The site considered here, on a CdiI immunity protein domain-containing protein from Micromonosporaceae, poses a mixed chemical problem: an antibody must accommodate both acidic loops and a helix where alanines and a tryptophan sit beside an arginine. All structures and outcomes below were predicted computationally, and none was checked by experiment.

Target sequence: MDLSRLPESMRRNIEERFARPPMETVSRFLGAHFNDAESFEEARSDLERLAQTNIRVHQEALRALEIVIADPPAEPNAIARLVAWDANWGLDDESDAAALGFLREVARMLSAVIEQAPPGAQRWRWE

Starting antibody Fv: VH: QITLKESGPTLVKPTQTLTLTCTFSGFSLSTKGRRVSWIRQPPGKALEWLASIGGSSSTTYNPSLKSRLTVTKDTSKNQVVLTMTNMDPVDTATYYCARREGDLLEYWGQGTLVTVSS VL: DIQMTQSPSSLSTSVGDRVTITCRASQDINKYVAWYQQKPGKAPKLLIYDASSLQSGVASRFSGSGSGTDFTFTISSLQPEDVATYFCQQSLLLRQTFGQGTKLEIK

Numbering runs sequentially along each chain, not by an antibody scheme. Mutations are always in the antibody, and the contact partners named belong to the target.

## Design 1

Light-chain Leu93Met and Arg95Met altered CDR-L3. The leucine had rested against target Ala80, Arg81 and Glu94, while the arginine formed a salt bridge with Glu94 and hydrogen-bonded to the Asp92 backbone. The design ranked worse than the start. Both methionines still touched Glu94, but those two arginine interactions vanished, which probably contributed.

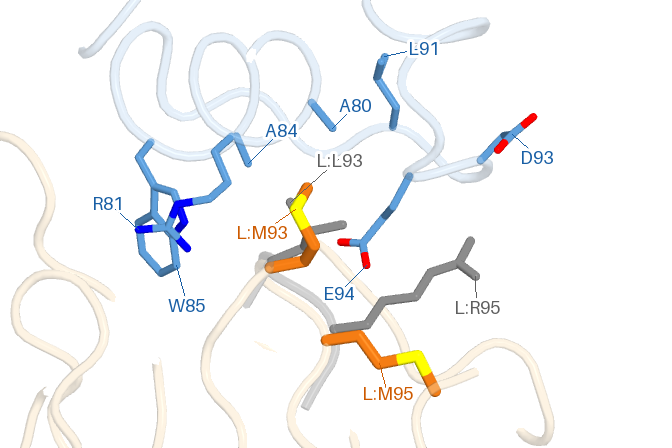
Light-chain Leu93Met and Arg95Met near target Ala80, Arg81 and Glu94, with old side chains gray, new ones orange and target residues blue. In every panel, a dashed line is a polar contact in that particular model; the text counts only contacts that most of the models share.

## Design 2

Light-chain Tyr32Glu and Leu93Ile replaced a tyrosine lying against target Arg81 and the leucine beside Ala80, Arg81 and Glu94. Predicted binding was far weaker than at the start. No reliable complex emerged, so contacts could not explain why.

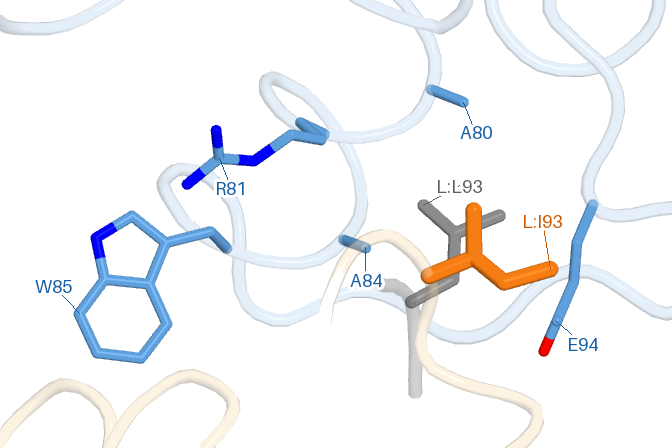
Light-chain Leu93Ile beside target Ala80, Arg81 and Glu94.

## Design 3

Heavy-chain Ser58Thr changed a serine hydrogen-bonded to the target Gly90 backbone, and light-chain Leu93Met again replaced the leucine touching Ala80, Arg81 and Glu94. This was a poorer predicted binder than the start. Threonine lost the hydrogen bond and methionine lost contact with Arg81; either loss may have mattered.

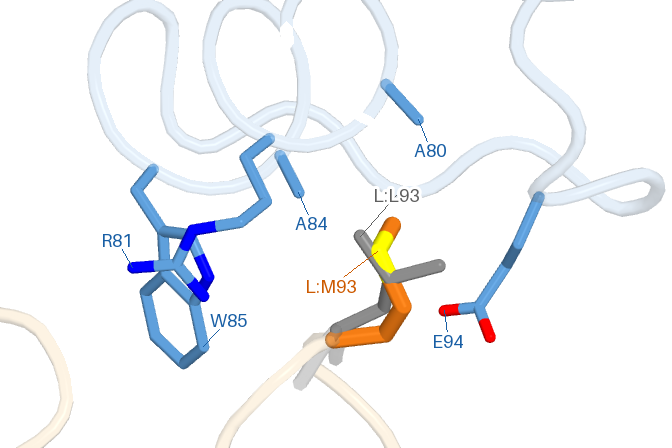
Light-chain Leu93Met with target Ala80, Arg81 and Glu94.

## Design 4

Heavy-chain Ser56Ala and light-chain Ser91Asn replaced lightly engaged serines, the first near target Asn35 through Glu38 and Asn88, the second near Arg81 and Trp85. The pair ranked better and was carried forward. Alanine settled against Glu38 and hydrogen-bonded to it through its own backbone, while asparagine remained peripheral. Heavy-chain Arg35 gained a bond to the Ala84 backbone, though light-chain Arg95 lost its backbone bond to Glu94. A closer fit at Glu38 may have helped, but neither mutation was tested alone.

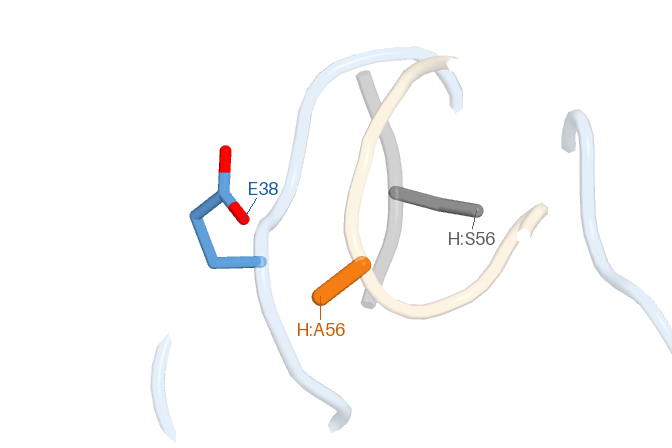
Heavy-chain Ser56Ala at target Glu38, with the old binder overlaid on the new pose.

## Design 5

Heavy-chain Arg35Ile removed a hydrogen-bond donor to target Ala84 and Asn88. With it, light-chain Asn91Gln and Arg95His changed a residue grazing Arg81 and Trp85 and the salt-bridge partner of Glu94. Against design 4, the predicted effect was negative. Isoleucine scarcely reached Asn88, the glutamine backbone bonded to Arg81, and histidine hydrogen-bonded to Glu94 without a salt bridge. Losing two arginines at an acidic site plausibly outweighed the new bonds.

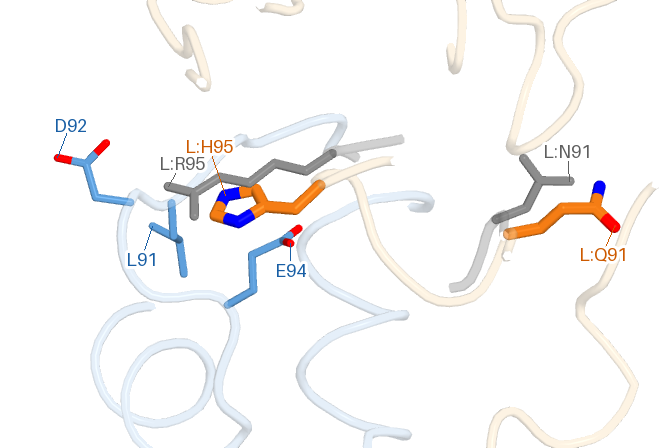
Light-chain Arg95His and Asn91Gln, shown with target Leu91, Asp92 and Glu94.

## Design 6

Light-chain Asn91Pro, Leu92Phe and Arg95Met came together. The asparagine had skimmed target Arg81 and Trp85, the leucine had touched Asn77 and bonded through its backbone to Arg81 and Trp85, and the arginine had paired with Glu94. The design ranked far below design 4. It could not be placed with confidence; loop distortion by proline and loss of charge were possible causes.

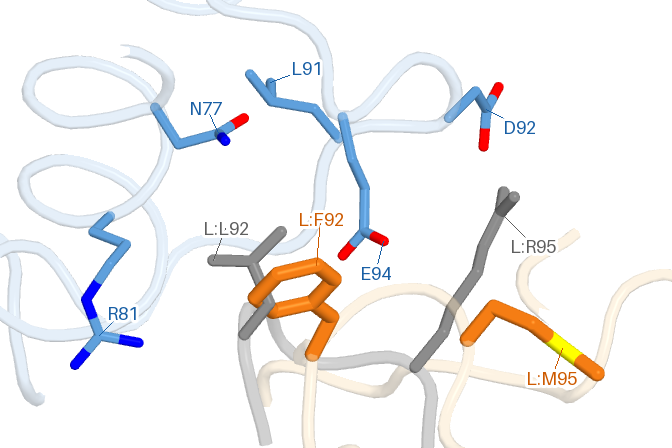
Light-chain Leu92Phe and Arg95Met, laid onto the earlier pose, near target Asn77, Arg81 and Glu94.

## Design 7

Heavy-chain Asp103Trp replaced a residue against target Trp85, and light-chain Leu92Asp replaced the leucine contacting Asn77, Arg81 and Trp85. Relative to design 4, the pair was predicted to be very harmful. The pose was too uncertain to show whether added bulk or relocated charge was responsible.

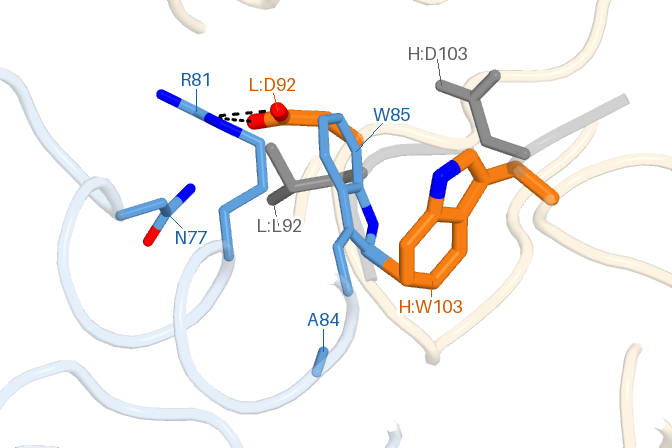
Light-chain Leu92Asp and heavy-chain Asp103Trp around target Asn77, Arg81 and Trp85.

## Design 8

Heavy-chain Thr60Val changed a residue just brushing target Gly90, and light-chain Leu94Phe enlarged one seated on Ala84 and Trp85. Predicted binding was stronger, making this the best design so far. Valine packed against Gly90, and phenylalanine kept the leucine's contacts while reaching Trp89 and Gly90. CDR-H1 also shifted, with heavy-chain Arg34 engaging Asp36 and Glu38. Fuller nonpolar packing was a plausible reason, though the mutations' contributions could not be separated.

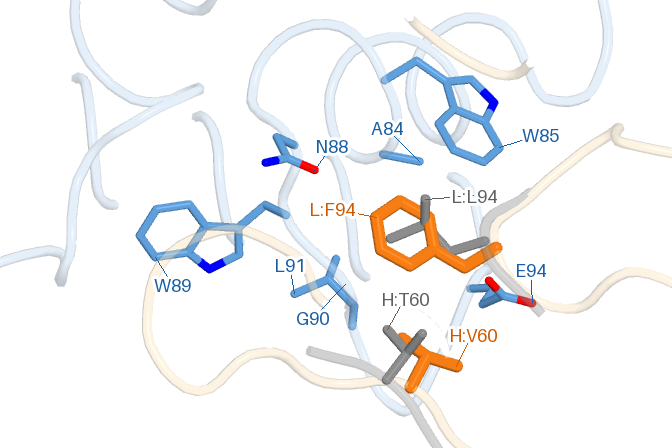
Light-chain Leu94Phe and heavy-chain Thr60Val by target Ala84, Trp85, Trp89 and Gly90.

## Design 9

Heavy-chain Lys32Asn and Arg35Tyr accompanied light-chain Leu92Tyr. The lysine had no stable partner, the arginine held target Asn35 and Asp36, and the leucine contacted Asn77, Arg81 and Trp85. This was a far poorer predicted binder than design 8. The new asparagine only grazed Asp36, and heavy-chain Tyr35 lay against Asn88 with no salt bridge. Light-chain Tyr92 bonded to the Pro76 backbone but lost Trp85, while light-chain Leu93 left its usual partners for Asn77, suggesting that the ring displaced CDR-L3.

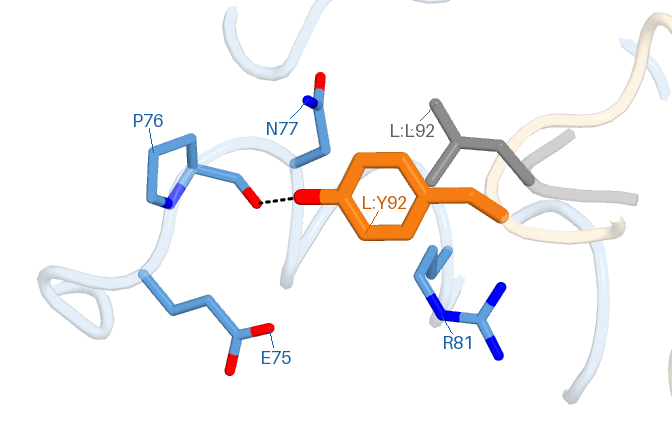
Light-chain Leu92Tyr among target Glu75, Pro76, Asn77 and Arg81.

## Design 10

Heavy-chain Thr59Lys changed a residue without lasting contacts, heavy-chain Arg100Asn replaced one touching target Trp85 and Asn88, and light-chain Phe94Leu removed the ring spanning Ala84, Trp85, Trp89 and Gly90. The combination ranked better than design 8, and all three were kept. Lysine still had no steady partner, asparagine hardly met Trp85, and leucine retained Ala84 and Trp85. These reduced contacts did not explain the gain. It may have been indirect: heavy-chain Lys32 formed a salt bridge with Glu42 and the heavy-chain Gly33 backbone bonded to Glu38 and Asn88, as heavy-chain Arg34 disengaged.

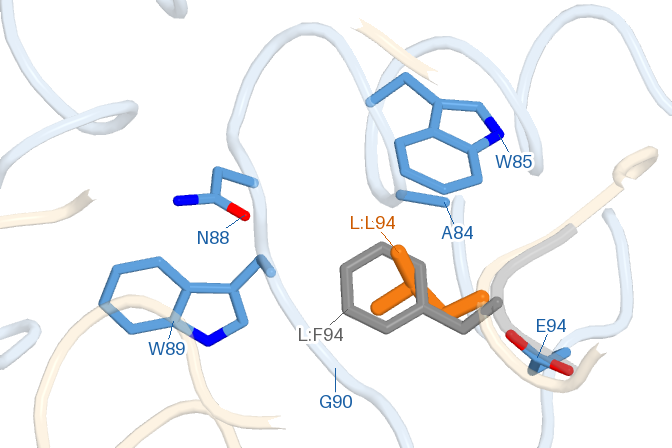
Light-chain Phe94Leu next to target Ala84, Trp85 and Trp89.

## Design 11

Heavy-chain Gly102Lys added a side chain at the edge of target Trp85, while light-chain Arg95Pro removed the partner of Glu94 and the Leu91 backbone. Compared with design 10, the predicted effect was strongly negative. No dependable pose was obtained, but proline cannot form the salt bridge and may also have strained the loop.

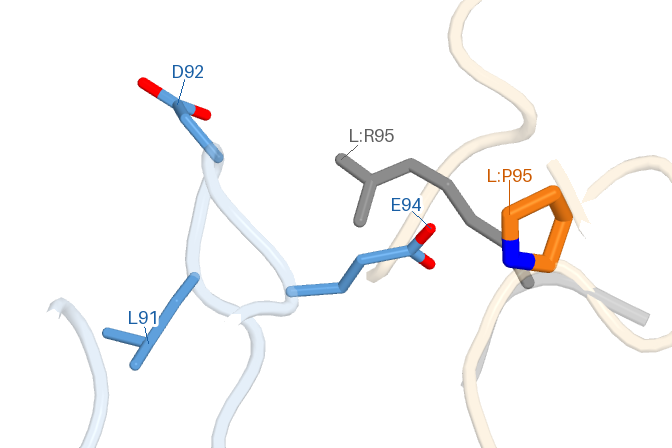
Light-chain Arg95Pro near target Leu91, Asp92 and Glu94.

## Design 12

Heavy-chain Gly33Glu altered the glycine bonded to target Glu38 and Asn88, and light-chain Leu93Arg and Leu94Gln replaced the leucines covering Ala80, Arg81, Ala84 and Trp85. The design ranked far worse than design 10. Glutamate found no steady partner and arginine kept only Glu94, although glutamine stayed in place and added hydrogen bonds. Losing the glycine's bonds and part of the helix packing probably outweighed those additions.

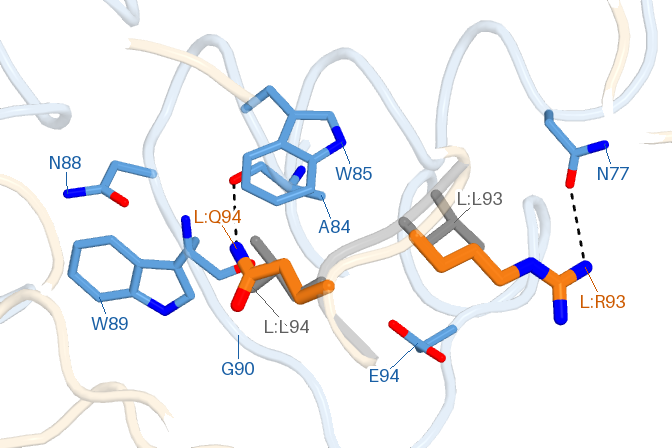
Light-chain Leu94Gln and Leu93Arg with target Ala84, Trp85, Trp89 and Glu94.

## Design 13

Heavy-chain Arg35Thr, Gly54Lys and Gly55Met replaced an arginine bonded to target Asn88 and two glycines lightly touching it. Predicted binding was much weaker than for design 10. Lysine formed a salt bridge with Asp36 and methionine lay along Asp36 to Glu38, but threonine barely reached Asn88, and heavy-chain Gly33 and Ala56 lost backbone bonds. The added bulk may have disturbed the close approach of these loops.

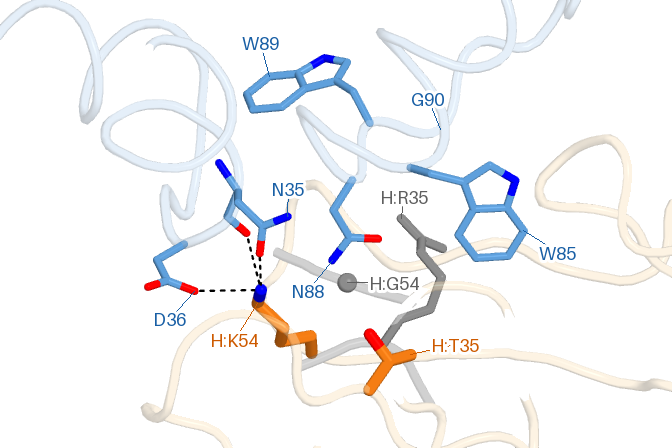
Heavy-chain Gly54Lys and Arg35Thr near target Asn35, Asp36 and Asn88.

## Design 14

Heavy-chain Lys32Tyr replaced the lysine contacting target Asp36, Glu38 and Glu42, and light-chain Tyr32Glu replaced the ring against Arg81. The pair was predicted to be very harmful to design 10. Glutamate did form a salt bridge with Arg81, but the new tyrosine moved to Asn35, and heavy-chain Gly33 lost Glu38 and Asn88. One new charge pair apparently could not offset the losses.

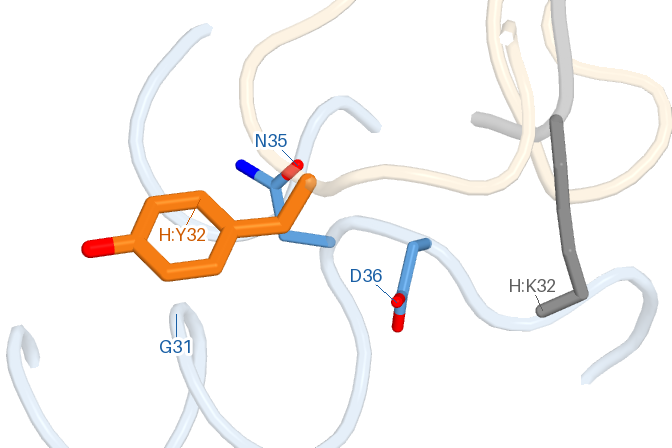
Heavy-chain Lys32Tyr near target Gly31, Asn35 and Asp36, with the old binder overlaid on the new pose.

## Design 15

Heavy-chain Lys32Arg and Gly102Asp changed the lysine paired with target Glu42 and the glycine bordering Trp85. The result ranked far worse than design 10. Aspartate remained marginal, while arginine turned to Gly31 and Asn35, and heavy-chain Gly33 again lost Glu38 and Asn88. Positive charge alone seemed insufficient to hold CDR-H1 in place, though the aspartate may also have contributed.

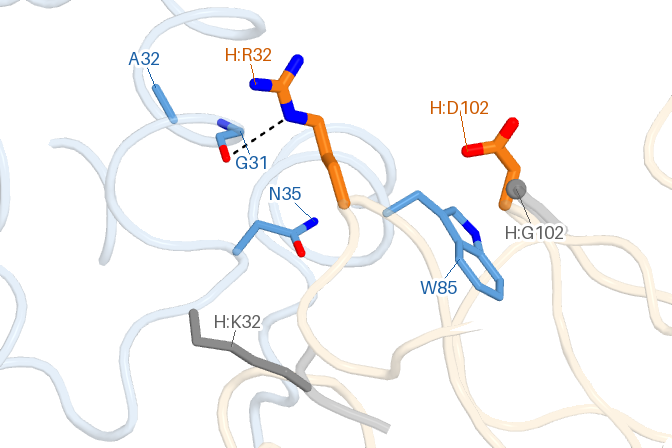
Heavy-chain Lys32Arg and Gly102Asp with target Gly31, Asn35 and Trp85, the old binder laid onto the new pose.

## What the target favored

Design 10 was the best overall, ranking far above the start with a confidently predicted interface. It carried heavy-chain Ser56Ala, Thr59Lys, Thr60Val and Arg100Asn, plus light-chain Ser91Asn.

Final sequence: VH: QITLKESGPTLVKPTQTLTLTCTFSGFSLSTKGRRVSWIRQPPGKALEWLASIGGASSKVYNPSLKSRLTVTKDTSKNQVVLTMTNMDPVDTATYYCARNEGDLLEYWGQGTLVTVSS VL: DIQMTQSPSSLSTSVGDRVTITCRASQDINKYVAWYQQKPGKAPKLLIYDASSLQSGVASRFSGSGSGTDFTFTISSLQPEDVATYFCQQNLLLRQTFGQGTKLEIK

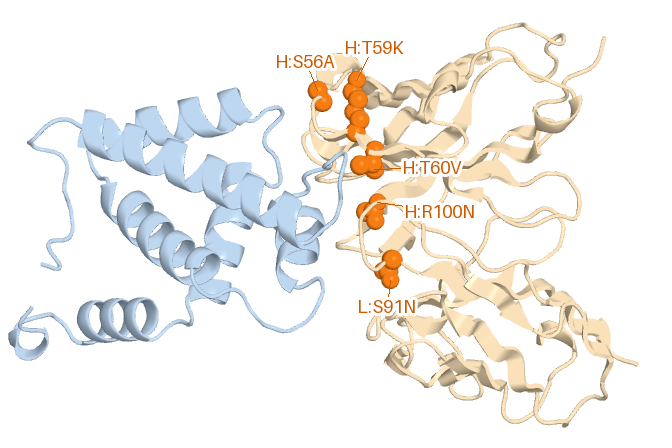
The final complex, with the target pale blue, the binder pale orange and side chains differing from the start as orange spheres.

Along the target helix, the predictions favored nonpolar packing by light-chain Leu92, Leu93 and Leu94, with aromatic light-chain Tyr32 against Arg81. Phenylalanine also fitted at light-chain position 94. Around this core they favored matched charges: light-chain Arg95 with target Glu94, heavy-chain Lys32 with Glu42, and heavy-chain Asp103 with Arg81. At the target loops, they favored small heavy-chain residues (Gly33, Ala56, Ser57 and Ser58) hydrogen-bonding to Glu38, Asn88 or Gly90, supported by heavy-chain Arg35 at Asn88 and heavy-chain Val60 at Gly90.

The predictions argued against replacing either arginine or the lysine, changing light-chain Leu92 or Leu93, putting proline in CDR-L3, or enlarging the heavy-chain interface glycines. Because every design combined mutations, these preferences remain inferences about individual positions.